# Interface review: a minibinder against a YlxP-like protein

Target, a YlxP-like protein from Bacillota: MYVGVQEVTGRVIGSSSLKDKRRVIQSGLTRIKNKFNLSVAEVGHQDDRQWTTLAMAGVGSDKSIVEKELRGALRLLEETDGLMILDTDVTFV

Starting binder, 94 residues: SKREDKLFKLVRKHVKTNEDNFIMFIEMLKNAGVITDKQYKIIESKAKKAFKNKSSDLFHDAFGSLIDFVLGNPDMLEVAMEVMEKFIKIAESQ

A model of the two together, with the target as the first chain:
């Protein structure tokens, strides 16, 4: 059994309000949940108008499958307009 | 752009825990004309406060201002990317 955790630090560029930031972030989290078998949440900078820390976790019997899911979710975030990804970290528990 | 995003990610990696690298980088941006002297002083003040207080929130405030000033000068964006590439090379050679 493999459990992989990915933490992502990003910035919503050009955001003028906390509402604008949260809209971009919530949309990204929803898309990840719809496409991947991952639990996902904002875990830091929740009250910051621009910065975000996101976490996601996957479980599986094959490490490479969990890694592929985490990489796919990261790519989805990297393709999100207005979201700049500035740090990533992956740990298998 | 994805290239810009990648360069900012790498710059952040080398300045996050190293005040001297942060100050060197913003000096390079100022000397290349990417940021003004006023913008340099704003970022410098925030960075010094962030490192003095060992504060992640203050660091993100300083680095966020840096990103905003660079992207807010689109005519110099290509020069900015060249400066970022040069800085990363210097930082990796340490």
């Amino acid at each position: 059994m493999y459990v992989g955790v990915q933490e992502v630090t990003g910035r919503v560029i050009g955001s003028s309000s906390l509402k604008d930031k949260r809209r971009v972030i919530q949309s990204g989290l929803t898309r990840i949940k719809n496409k991947f078998n991952l639990s996902v949440a904002e875990v830091g900078h929740q009250d910051d108008r621009q910065w975000t820390t996101l976490a996601m976790a996957g479980v599986g019997s094959d490490k490479s499958i969990v890694e592929k899911e985490l990489r796919g979710a990261l790519r989805l975030l990297e393709e999100t307009d207005g979201l700049m990804i500035l740090d990533t970290d992956v740990t298998f528990v | 752009s994805k290239r810009e995003d990648k360069l900012f990610k790498l710059v952040r990696k080398h300045v996050k825990t190293n005040e001297d690298n942060f100050i060197m980088f913003i000096e390079m941006l100022k000397n290349a004309g990417v940021i003004t002297d006023k913008q340099y002083k704003i970022i410098e003040s925030k960075a010094k406060k962030a490192f003095k207080n060992k504060s992640s929130d203050l660091f993100h405030d300083a680095f966020g201002s840096l990103i905003d000033f660079v992207l807010g000068n689109p005519d110099m964006l290509e020069v900015a990317m060249e400066v970022m590439e040069k800085f990363i090379k210097i930082a990796e050679s340490q």

The site lies mostly on the target's strands. Binder helix 1 meets the stretch from target Met84 to Asp87, while binder helix 4 reaches target Arg11, His45, Trp51 and Met84. All structures and effects on binding here come from a computational model, and none is measured. Mutations always refer to the binder, and each variant is built on and compared with the incumbent, the best design so far.

## Helix 4 and its surroundings

The model suggests that G64D leaves affinity for the target far lower than before. Binder Gly64, in helix 4, makes a backbone hydrogen bond to target Arg11, whereas the mutant has no reliable bound pose. Aspartate might seem a good partner for arginine, but this close approach probably leaves little room for a side chain.

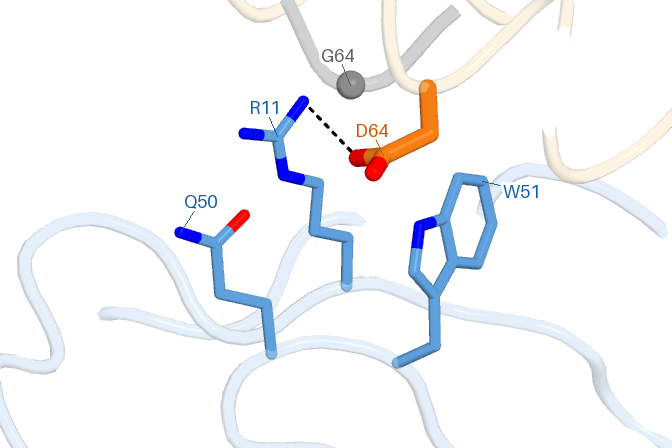
G64D beside target Arg11, Gln50 and Trp51, with the old side chain gray, the new one orange and target residues blue. Throughout, dashed lines are the polar contacts of just the one model drawn; the text goes by what most predictions agree on, which may be fewer bonds.

Predicted binding, given E78D, stays about level. Neither glutamate nor the shorter aspartate keeps contact with the target from this helix 5 position, and the starting design remains the incumbent.

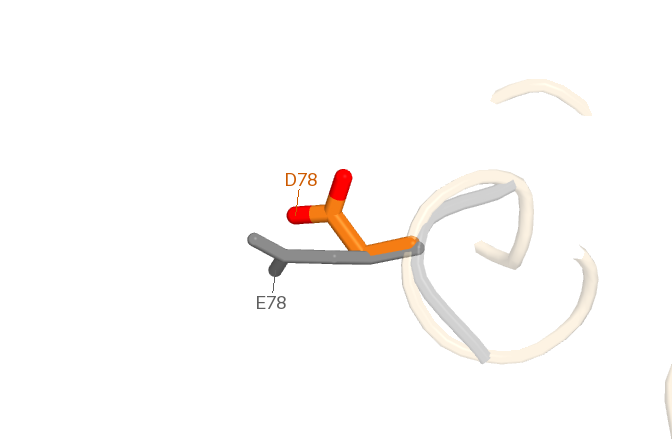
E78D, with no target residue near enough to draw.

With K9M, H60D and I67H together, the computed verdict is much worse binding. In the incumbent, binder Lys9 rests on target Leu86, binder Ile67 on target Met84, and binder His60 hydrogen-bonds to target His45 and Trp51 while lying against the latter's ring. The variant cannot be placed with confidence. Putting polar groups against hydrophobic surfaces may be the cost, though no single mutation can be blamed.

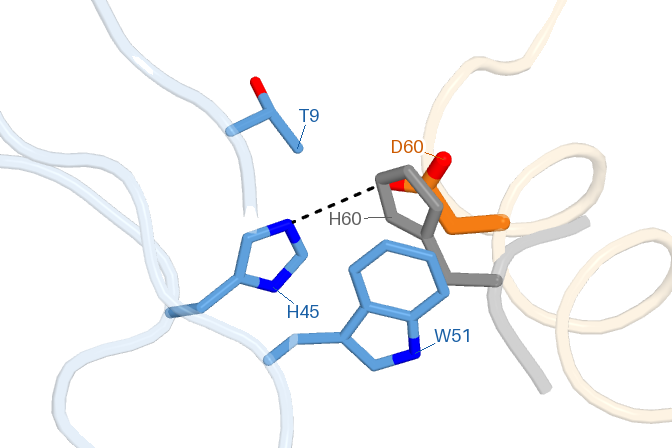
H60D near target Thr9, His45 and Trp51.

The D20E mutant is expected to bind much as the incumbent does. This helix 2 position keeps its charge and has no lasting target contact in either form. The mutation is not kept.

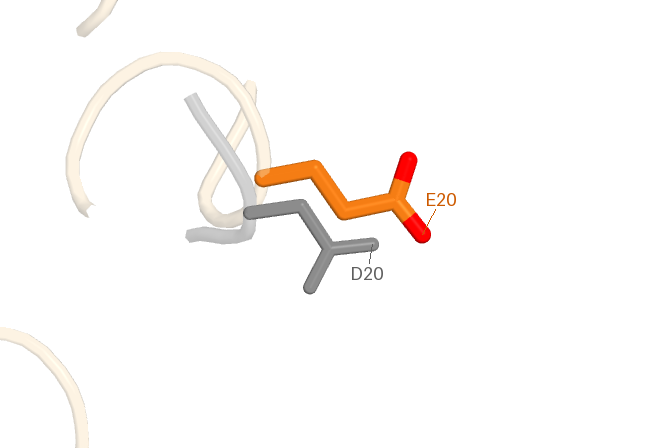
D20E, with no target residue in drawing range.

Once H60V is introduced, binding is expected to decrease sharply. Valine lacks the imidazole with which binder His60 can both hydrogen-bond to target His45 and lie against target Trp51. No dependable pose remains, suggesting that a small, branched hydrophobe is a poor substitute for that ring.

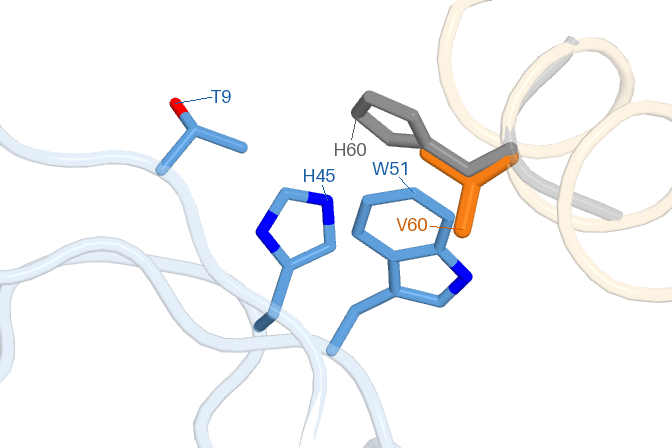
H60V laid onto the earlier design's pose, near target Thr9, His45 and Trp51.

## Helix 1 and the edges of the site

The model suggests that D5L, K16W and D57L leave affinity far lower. Binder Asp5 originally sits against target Met84, while binder Lys16 and Asp57 only graze target Asp87 and His45, respectively. Replacing these charged residues with hydrophobic ones yields no convincing complex, and the light original contacts do not explain why.

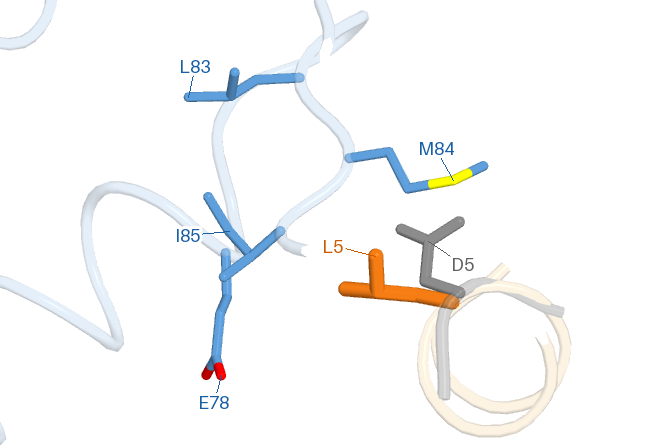
D5L laid onto the earlier design's pose, near target Leu83, Met84 and Ile85.

Predicted binding, given E4I, D5N and K9F, rises, and this variant becomes the incumbent. Where binder Lys9 meets only target Leu86, Phe9 spreads across target Ile85, Leu86 and Asp87. Binder Asn5 keeps the contact with target Met84, and position 4 still has no steady partner. Elsewhere, binder Lys2 gains contact with target Glu79, while the backbone hydrogen bonds from binder His60 to target Trp51 and binder Gly64 to target Arg11 disappear. Broader aromatic packing is a plausible source of the gain, but K9F is not tested alone.

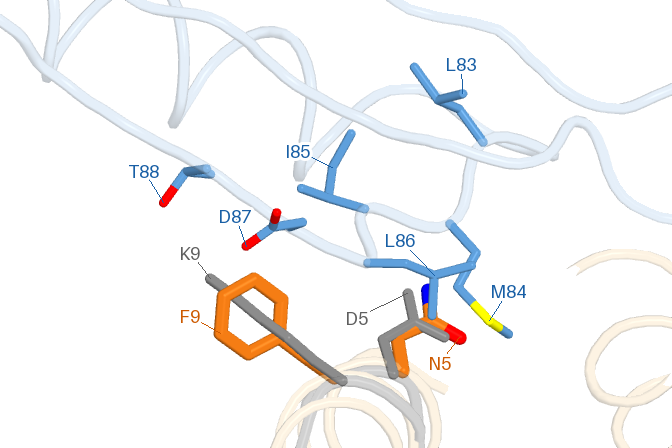
K9F and D5N along the target stretch from Leu83 to Thr88.

For K2H, N5V and F8M, the computed verdict is greatly weakened binding. In the incumbent, binder Lys2 touches target Glu79, and binder Asn5 and Phe8 both lie against target Met84. The variant has no trustworthy pose, perhaps because the fit around that methionine is disturbed, although the mutations cannot be separated.

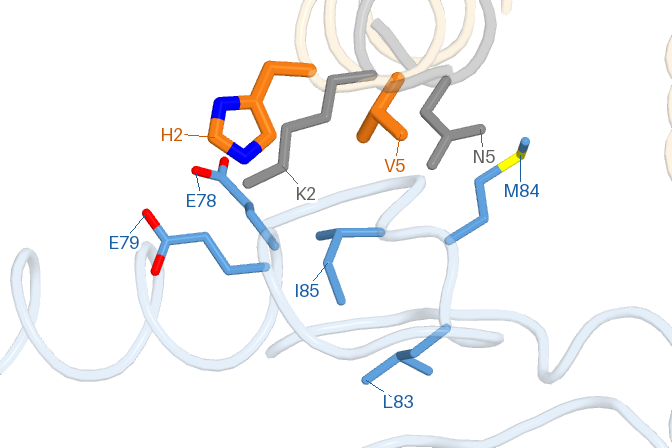
N5V and K2H near target Glu78, Glu79 and Met84.

The K2R, F63L and D68Y mutant is predicted to bind far less avidly than the incumbent. Binder Lys2 contacts target Glu79, binder Phe63 skims target Leu86, and binder Asp68 forms a salt bridge with target Arg11. No clear binding mode survives. Tyrosine cannot supply the bridge's negative charge, which is one possible cause.

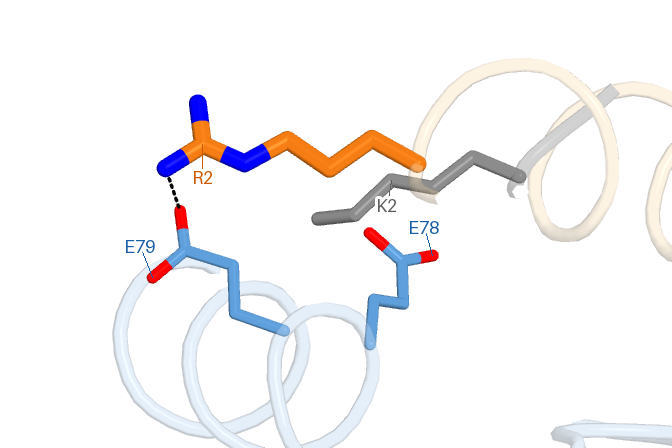
K2R near target Glu78 and Glu79.

## The faces of helices 1 and 4, and the outer surface

With K86E, binding is expected to stay roughly level. This helix 5 position holds no steady contact with the target under either charge, and the incumbent stands.

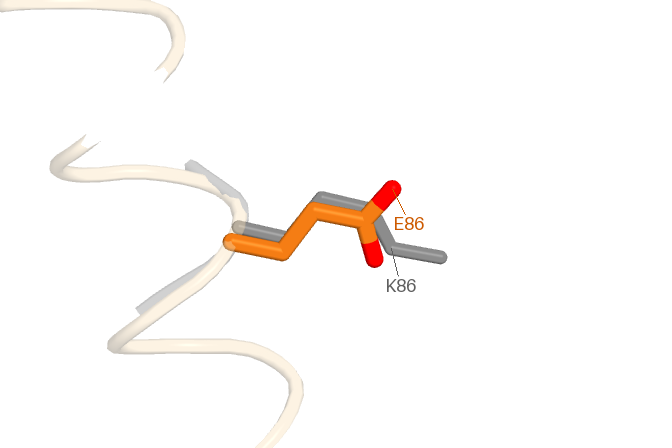
K86E, with no target residue close enough to show.

The model suggests that F8N alone leaves affinity much lower. Binder Phe8 presses against target Met84, and with asparagine there the complex is no longer placed reliably. Aromatic rings pair well with methionine, so the likely loss is a nonpolar surface that a small amide cannot replace.

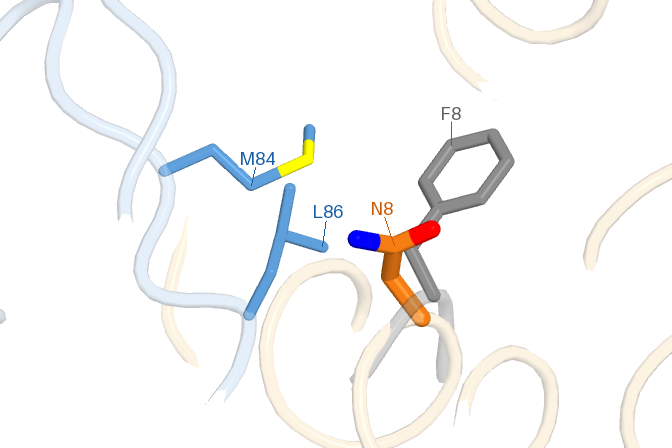
F8N laid onto the earlier design's pose, beside target Met84 and Leu86.

Predicted binding, given H60L, G64W and L71I, drops steeply. In the incumbent's helix 4, His60 hydrogen-bonds to target His45 and rests on target Trp51. Binder Gly64 lightly touches target Arg11 and Trp51, as binder Leu71 does target Ile13 and Met84. The variant finds no secure pose, possibly through crowding by tryptophan, loss of the histidine, or both.

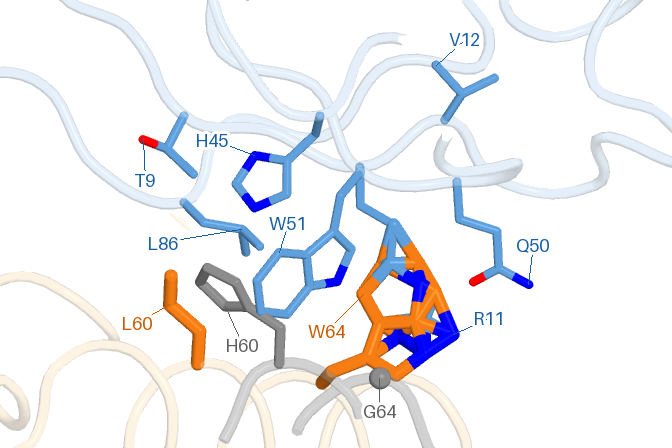
G64W and H60L near target Arg11, His45 and Trp51.

The computed verdict on F8I, D57M and L71I is much poorer binding. Binder Phe8 lies on target Met84, whereas binder Asp57 only brushes target His45, and binder Leu71 target Ile13 and Met84. The variant's placement is uncertain. Exchanging a flat ring for branched isoleucine is a reasonable suspect, but the other mutations may contribute.

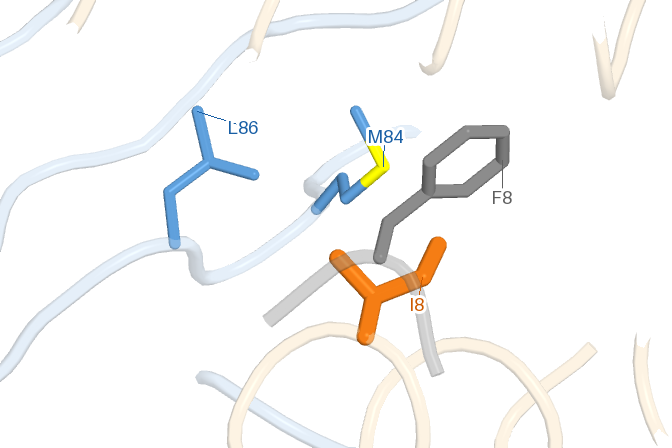
F8I beside target Met84 and Leu86.

The P74K mutant is predicted to bind about as the incumbent does. Neither proline nor lysine engages the target consistently from this binder loop, and the mutation is not carried forward.

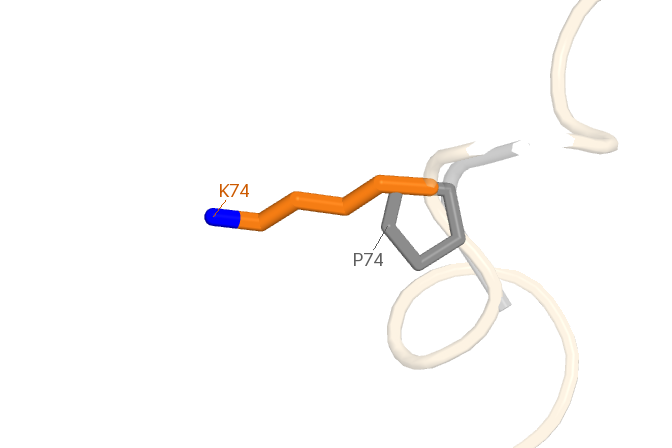
P74K, with no target residue near enough to appear.

## Helix 1 opposite target Leu86 and Asp87

Once F8R, R12N and D57M are combined, binding is expected to decrease greatly. Binder Arg12 lies across target Leu86 and Asp87 and forms a salt bridge with the latter, which asparagine cannot do. The variant also puts a charge where binder Phe8 meets target Met84 and alters the faint contact of binder Asp57 with target His45. No credible pose emerges, and either helix 1 change could account for that.

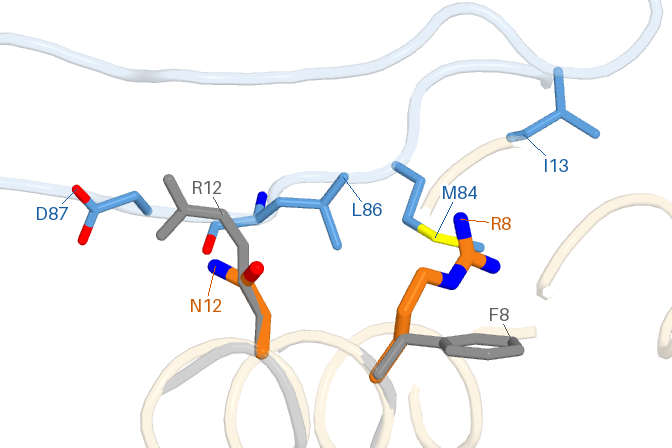
R12N and F8R laid onto the earlier design's pose, near target Ile13, Met84, Leu86 and Asp87.

The model suggests that R12Y leaves affinity higher than before, making it the incumbent. Binder Tyr12 keeps the packing against target Leu86 and Asp87 but gives up the salt bridge, and binder Lys16 now pairs with that aspartate instead. Binder Lys2 loses contact with target Glu79. A likely reading is that the ring covers the strand well while the nearby lysine takes over the charge pairing.

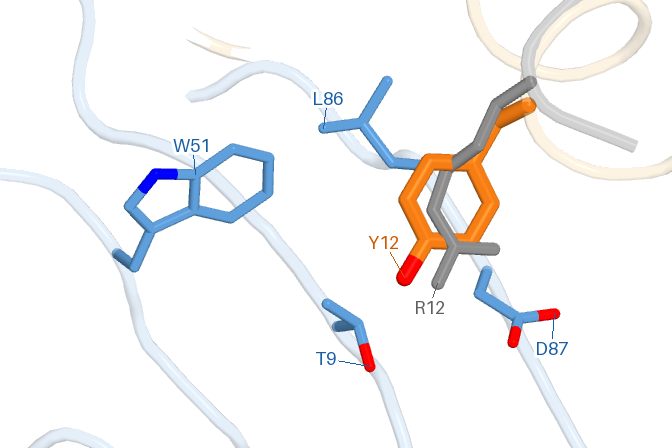
R12Y near target Thr9, Trp51, Leu86 and Asp87.

Predicted binding, given Y12D, drops heavily. The packing of binder Tyr12 against target Leu86 and Asp87 gives way to an unresolved pose. Aspartate is probably too short to cover the leucine, and its charge may repel the target's own aspartate.

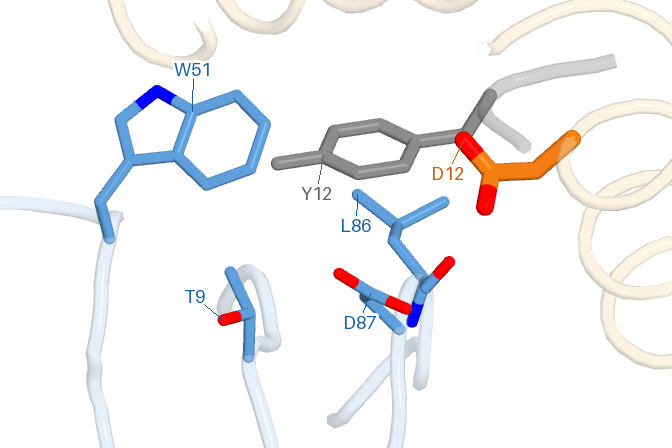
Y12D near target Thr9, Trp51, Leu86 and Asp87.

For F8W, F9I and G64L, the computed verdict is far weaker binding. Binder Phe8 contacts target Met84, binder Phe9 spans target Ile85 to Asp87, and binder Gly64 just reaches target Arg11 and Trp51. All the replacements are hydrophobic, yet no reliable complex forms in the model. Shape therefore seems to matter, though the responsible position is unknown.

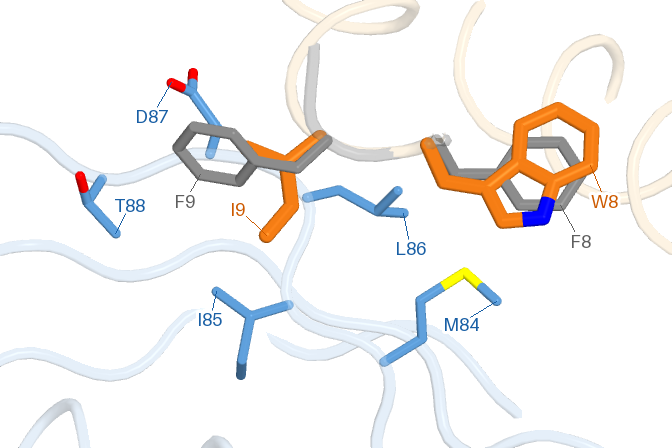
F9I and F8W laid onto the earlier design's pose, along target Met84 to Thr88.

## The whole interface

The best design carries E4I, D5N, K9F and R12Y. It has a confidently modelled interface and is predicted to bind far better than the starting binder.

Final binder: SKRINKLFFLVYKHVKTNEDNFIMFIEMLKNAGVITDKQYKIIESKAKKAFKNKSSDLFHDAFGSLIDFVLGNPDMLEVAMEVMEKFIKIAESQ

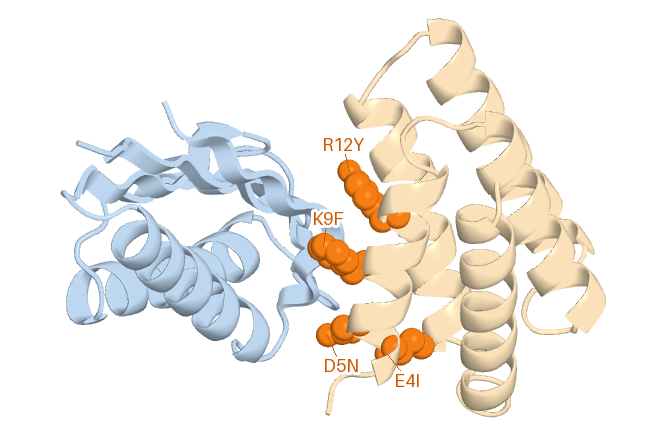
The final complex, with the target pale blue, the binder pale orange and side chains that differ from the start as orange spheres.

The predictions favor an aromatic face on binder helix 1, with Phe8 on target Met84, Phe9 across target Ile85 to Asp87, and Tyr12 on target Leu86 and Asp87. Single mutations support the rings at positions 8 and 12, while Phe9 improves the prediction only as part of a group. Binder Asn5 adds contact with target Met84, and the hydrophobic binder Ile67 meets target Met84 and Leu86.

On helix 4, they favor histidine at position 60, which in the final complex rests on target Trp51, and glycine at 64. Complementary charges complete the interface, binder Lys16 with target Asp87 and binder Asp68 with target Arg11, though neither is tested alone.

The changes to avoid, by these predictions, are small polar or acidic residues at binder positions 8 and 12, loss of the histidine at 60, and added bulk at 64. Every variant that replaces Phe8 fares much worse, even with another hydrophobe, although most also carry other mutations. The substitutions tried at binder positions 20, 74, 78 and 86 make little predicted difference.